Tuning a minibinder against a cyanobacterial DUF1822 protein

The target, a DUF1822 family protein from Cyanobacteriota: MKPKFKTLEAWHQAELLMQPALIRLVDNIRSQVEPTDWKATYEEVQTPIPGYVLCLERNGEQHQFDLWEMCYKICFRDYTPTHAPGETTEVDIDTSLIEAETGEVAWQELEVKAKRVVTEVLAGLKLGTMSLD

The starting minibinder, 71 residues long: MSRKSFIFLFVLIFLAESELPNDKDAIAALKSTLKKAEEMQKEDPNNPYIARLISRIKKKIKELEERVRNQ

The predicted pose of the binder on its target:
């Protein structure tokens, strides 16, 4: 998915949030995966945009998660993944992650949301499908 | 390259691929991203990912500037 921002202000807010969100996302993935039986690797991908896919493997069971999609779940309000990975989608910034008075990152809110997003992704594995080809 | 610098490169790639409905705003956003990518290139001049990013941003700016001139 390629995000389309409604305004230049929203684009600047995404610029503010994306690096902090990605840092907190990767740290939360490591901390939540480390105590499990899952083997985590990152694979570089070029479509729809250059990025990484998180690959979790356990006893022949494999699951893949787009790192950008997880960032979108953090940074955007009410983000729902699409089935069309090259599709352009209008997005809204989760402004609860930005301090209204200073315009700076709300670090505690960001940490809470990043942790929740990773927890939800990993909880989905218990309901997920077997992937054997 | 540090882990933090690597993450920043991918954020710039994301910003370069995102869209704005107003072409003049999109040009302004891309020029800001280009400046940051060029600053990264000074610190890591042989990085092919940074070079590709810069080339792609310049191409997008040219296409948008041409579209704005034709309106």
């Amino acid at each position: 998915m390629k995000p389309k921002f409604k305004t230049l202000e929203a684009w600047h807010q995404a610029e503010l949030l994306m690096q902090p969100a990605l840092i907190r996302l990767v740290d939360n993935i490591r901390s939540q995966v480390e105590p499990t039986d899952w083997k985590a690797t990152y694979e570089e991908v070029q479509t729809p945009i250059p990025g990484y896919v998180l690959c979790l493997e356990r006893n022949g069971e494999q699951h893949q998660f787009d790192l950008w999609e997880m960032c979108y779940k953090i940074c955007f309000r009410d983000y729902t993944p699409t089935h069309a990975p090259g599709e352009t989608t209008e997005v809204d910034i989760d402004t609860s992650l930005i301090e209204a008075e200073t315009g700076e990152v709300a670090w505690q809110e960001l940490e809470v949301k990043a942790k929740r997003v990773v927890t939800e992704v990993l909880a989905g594995l218990k309901l997920g499908t077997m992937s054997l080809d | 390259m540090s882990r933090k610098s690597f993450i920043f490169l991918f954020v710039l790639i994301f910003l370069a691929e995102s869209e704005l409905p107003n072409d003049k705003d999109a040009i302004a956003a891309l020029k800001s991203t280009l400046k940051k990518a060029e600053e990264m290139q000074k610190e890591d001049p042989n990085n092919p990912y940074i070079a590709r990013l810069i080339s792609r941003i310049k191409k997008k700016i040219k296409e948008l500037e041409e579209r704005v001139r034709n309106q």

The site centers on a target helix bearing Trp11, Glu15, Met18, Gln19 and Leu22, flanked by the target's N-terminal segment and its aromatic Tyr52, Trp68 and Tyr72. The binder covers it mainly with helix 1 and the following loop. All structures and binding outcomes here are computed predictions, not measurements. Each step makes one or more swaps in the baseline, the best binder so far, and only improvements carry forward.

For the F10M/V11Y/L15H/E19T variant, predicted affinity declines sharply. Binder Tyr11 and His15 add hydrogen bonds to target Glu15 and Trp11, and binder Met10 still meets target Tyr52 and Trp68. Binder Thr19 keeps the backbone hydrogen bonds to target Pro3 and Phe5 but loses target Lys4 and Thr88. No single swap can be blamed.

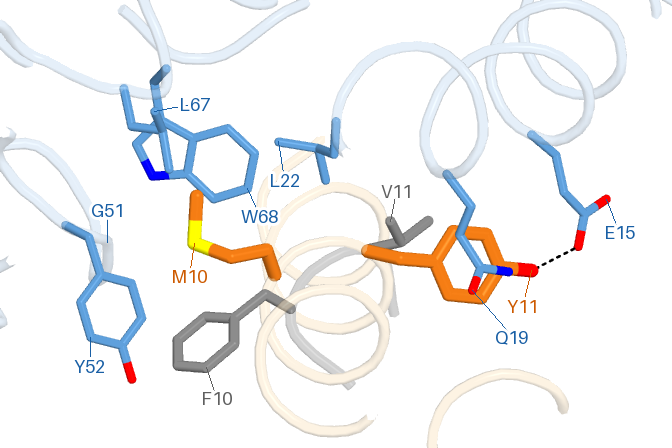
F10M and V11Y, with old side chains gray and new ones orange, near target Glu15, Gln19, Tyr52 and Trp68 in blue. Dashes in these pictures mark polar contacts in a single prediction; the description keeps to bonds found in a majority of the models.

The A28E variant, set against the baseline, is predicted to be an equivalent binder. In binder helix 2, Ala28 has no lasting target contact, and glutamate only grazes target Leu8.

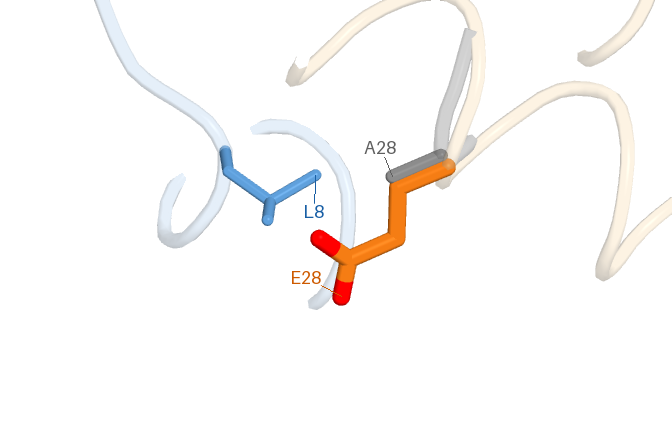
A28E beside target Leu8.

Y49R is a predicted improvement and becomes the baseline. On binder helix 3, Tyr49 hardly reaches target Glu44, whereas the long, positively charged arginine forms a salt bridge with it. That pairing probably explains the gain.

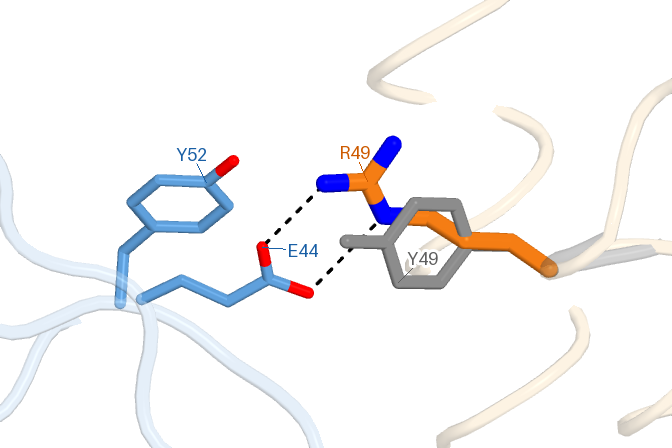
Y49R with target Glu44 and Tyr52.

With S18W applied, binding is expected to be reduced. Binder Ser18, in the loop, touches target Phe5 and hydrogen bonds to target Trp11. Tryptophan reaches more widely and bonds to target Tyr72, but binder Phe14 loses target Pro3 and Phe5. The large ring may be crowding its neighbor.

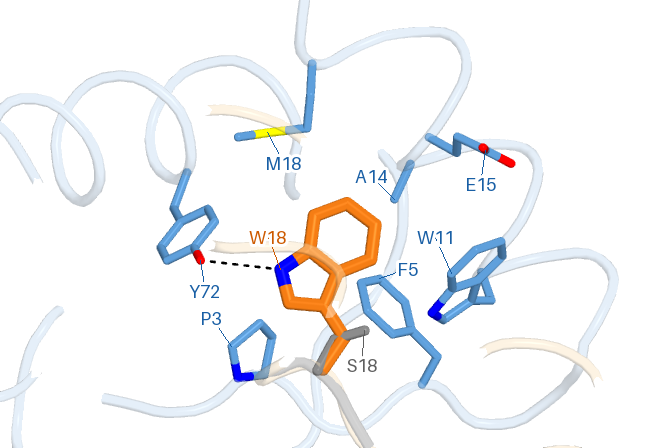
S18W among target Pro3, Phe5, Trp11, Met18 and Tyr72.

In the computational screen, R49M is predicted to weaken binding. Methionine is long but uncharged, and the salt bridge to target Glu44 gives way to a glancing contact. Length alone seems insufficient here.

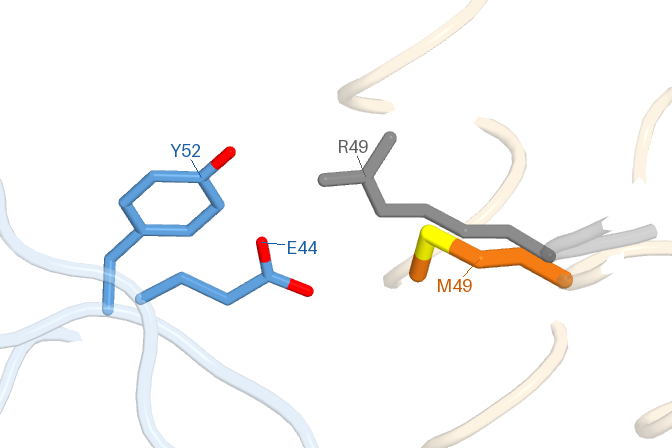
R49M with target Glu44 and Tyr52.

The F14L/L15Y/E19M/T33M variant's modeled grip is far looser than before. Binder Phe14 nestles among target Pro3, Phe5, Met18, Trp68 and Tyr72, while leucine merely brushes target Pro50. Binder residue 15 leaves target Trp11 and Glu15 for Lys2 and Ile49, binder Met19 loses the backbone bond to target Pro3, and binder residue 33 stays peripheral. The whole binder sits differently. Losing the aromatic anchor may contribute, but this step does not isolate it.

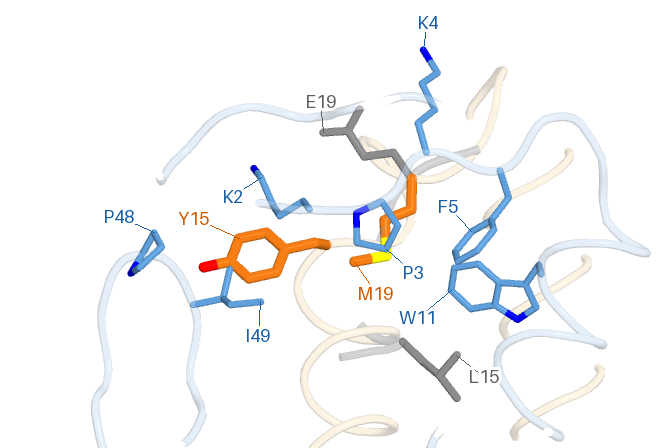
E19M and L15Y with target Lys2, Pro3, Phe5, Trp11 and Ile49.

For the E17M variant, predicted affinity holds steady. At the end of binder helix 1, methionine gives up a salt bridge to target Lys2, keeps target Ile49 and adds target Trp68. Nonpolar packing may make up for the lost charge pair.

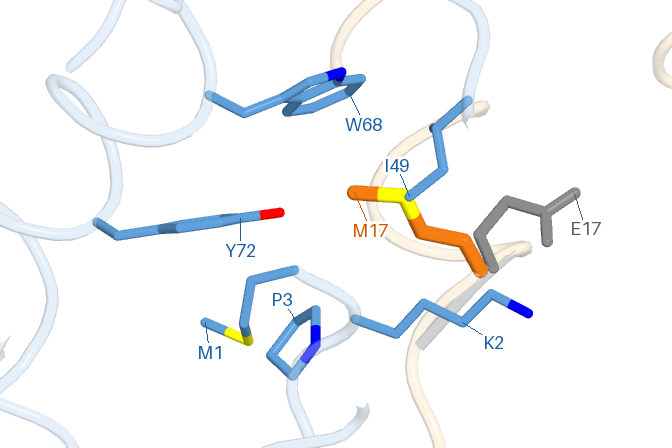
E17M near target Lys2, Ile49 and Trp68.

The F8M/F10I/E19R/R49E variant is computed to bind about as well as the baseline. Binder Met8 retains target Gln19, and binder Ile10 keeps target Trp68 while trading Gly51 and Tyr52 for Leu22. Binder Arg19 preserves the backbone bonds and the packing against target Lys4 and Thr88. The salt bridge to target Glu44 disappears, so other changes may compensate, perhaps including a new hydrogen bond from binder Ser32 to target Glu15.

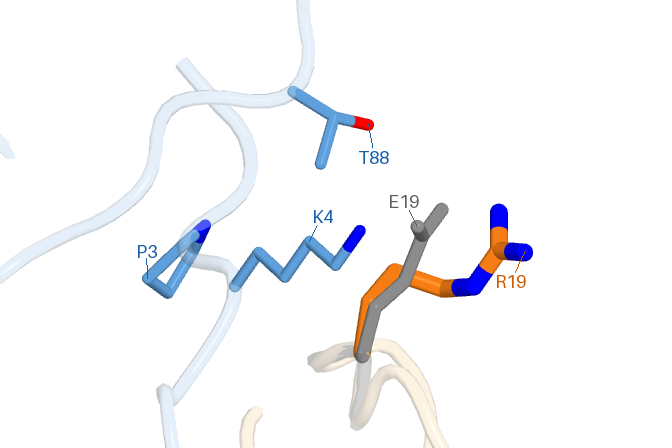
E19R with target Pro3, Lys4 and Thr88.

R49H is a predicted setback. Histidine is shorter than arginine and mostly neutral, and it only skims target Glu44. As with methionine, the missing salt bridge is the likely cost.

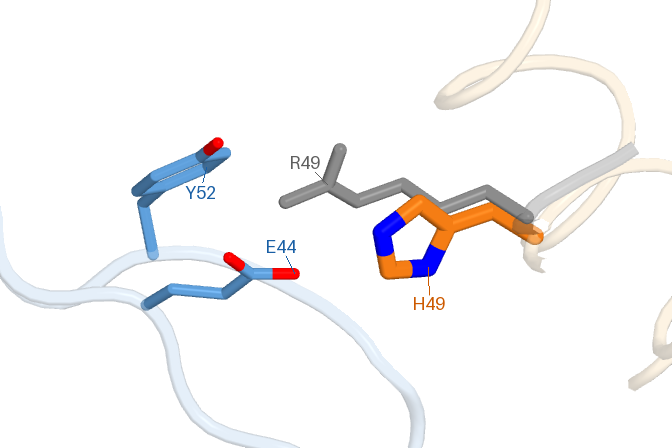
R49H with target Glu44 and Tyr52.

With D25T applied, binding is expected to be maintained. Both side chains rest against target Leu8 from binder helix 2, suggesting that this contact needs no negative charge. The binder's loop sheds some packing without an evident penalty.

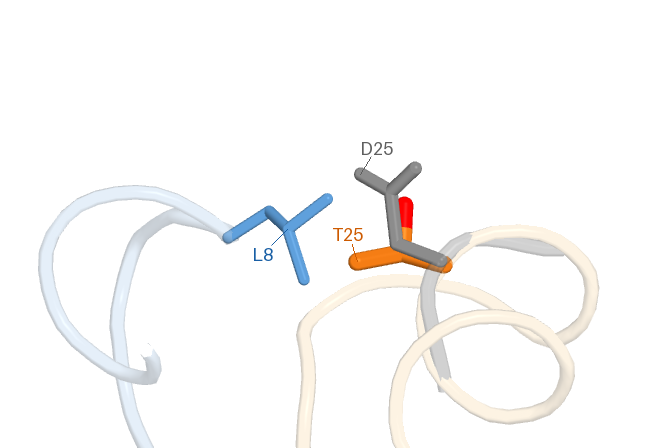
D25T beside target Leu8.

F6L/L20I/D25F/K36A is predicted to weaken binding greatly. Binder Leu6 largely loses touch with target Tyr52, and binder Ala36 cannot keep the salt bridge to target Glu15. Where binder Leu20 spans target Phe5, Thr7, Leu8 and Trp11, isoleucine holds only Trp11. Binder Phe25 still meets target Leu8. The losses may add up, though their shares are unknown.

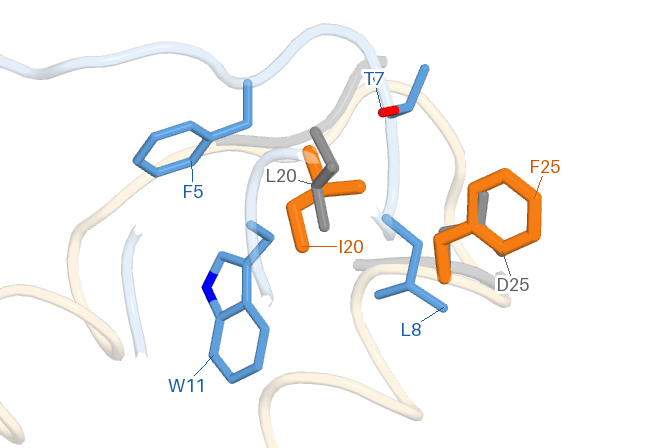
L20I and D25F with target Phe5, Thr7, Leu8 and Trp11.

The A29G variant's modeled grip is no tighter or looser than before. Removing this methyl group from binder helix 2 leaves only faint contact with target Trp11, and binder Ser18 loses its hydrogen bond to that residue. New packing on target Pro3, Ile49 and Pro50 may offset this.

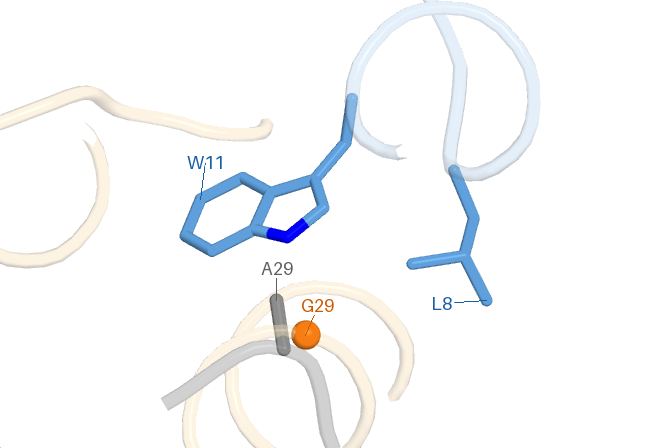
A29G near target Leu8 and Trp11.

For the S18V variant, predicted affinity improves, and the swap joins Y49R in the baseline. Valine gives up serine's hydrogen bond to target Trp11 but lies against target Pro3 as well as Phe5. Elsewhere, binder Phe14 trades target Phe5 for Ile49. Given the tryptophan result, this spot seems to suit a compact nonpolar side chain.

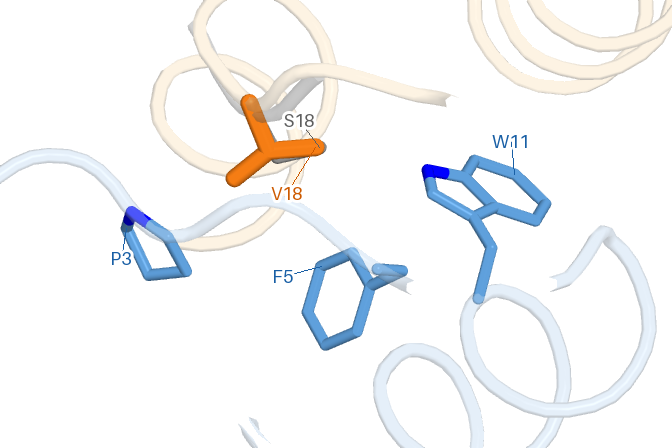
S18V with target Pro3, Phe5 and Trp11.

The A28E variant, set against this new baseline, is again a predicted equal. Glutamate now settles against target Leu8, which alanine only grazes, but a charged group beside a leucine apparently offers little.

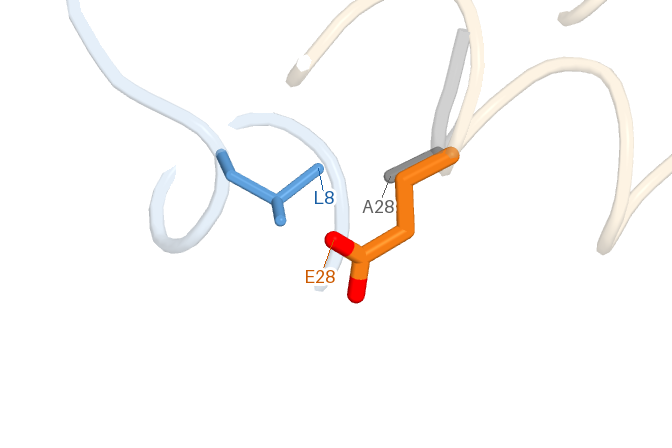
A28E next to target Leu8.

K4E/I7K/F10Q/S32T is a predicted improvement, and all four swaps enter the baseline. Binder Glu4 keeps a backbone hydrogen bond to target Gln19 and adds packing on Ile23. Binder Lys7 retains target Leu22 and Ile23 and also reaches Val26, plausibly using its long hydrocarbon stem. Binder Gln10 keeps target Tyr52 and Trp68 but drops Pro50 and Gly51, while binder Thr32 touches target Trp11 as serine does. The contacts do not reveal which swap matters most.

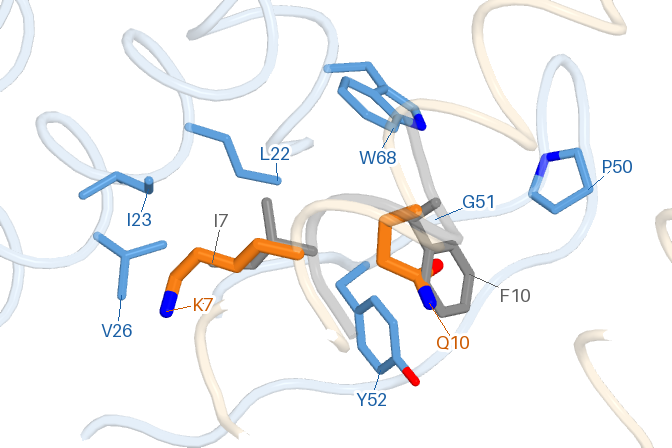
F10Q and I7K with target Leu22, Ile23, Val26, Tyr52 and Trp68.

In the screen, F8A is predicted to leave binding about unchanged. Removing the ring from binder helix 1 nearly ends its contact with target Gln19, while binder Glu17 regains a salt bridge to target Lys2. Either the ring contributes little or the bridge compensates.

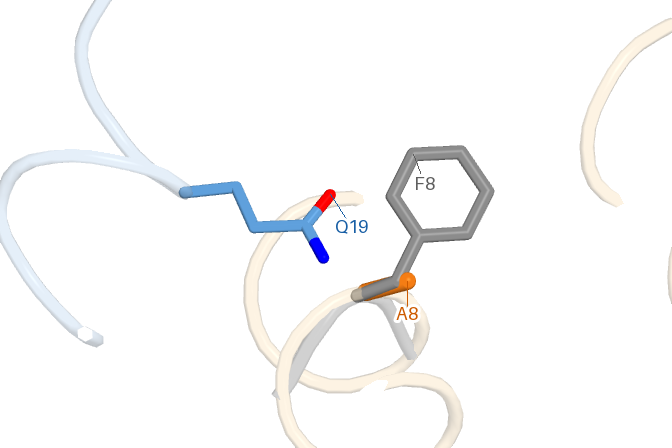
F8A beside target Gln19.

The best design carries K4E/I7K/F10Q/S18V/S32T/Y49R. It is predicted to bind far better than the start, and its interface is modeled with confidence.

Its sequence: MSRESFKFLQVLIFLAEVELPNDKDAIAALKTTLKKAEEMQKEDPNNPRIARLISRIKKKIKELEERVRNQ

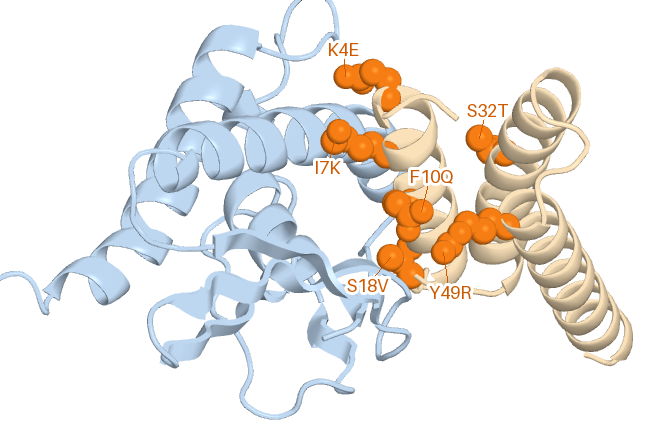
The final complex, with the target pale blue, the binder pale orange and side chains that differ from the start as orange spheres.

For this target, the predictions favor a largely nonpolar center with charge pairs around it. Binder Phe14 sits among target Met18, Trp68 and Tyr72, binder Leu15 and Leu20 cover target Trp11, and binder Phe6 meets target Tyr52. Binder residue 19 pairs its backbone with target Pro3 and Phe5, and a long side chain such as glutamate or arginine also reaches target Lys4 and Thr88. Single swaps give the clearest support for two binder choices: compact, nonpolar valine at 18, and arginine at 49 opposite target Glu44. Binder Glu4, Lys7, Gln10 and Thr32 are favored as a set, while positions 8, 17, 25, 28 and 29 tolerate the swaps tried.

The predictions disfavor a bulky ring at binder position 18 and removing binder Arg49 with nothing to compensate. They also suggest caution with binder Phe6, Val11, Phe14, Leu15, Leu20 and the Lys36 salt bridge to target Glu15. Every variant altering one of these fares far worse, though always alongside other swaps.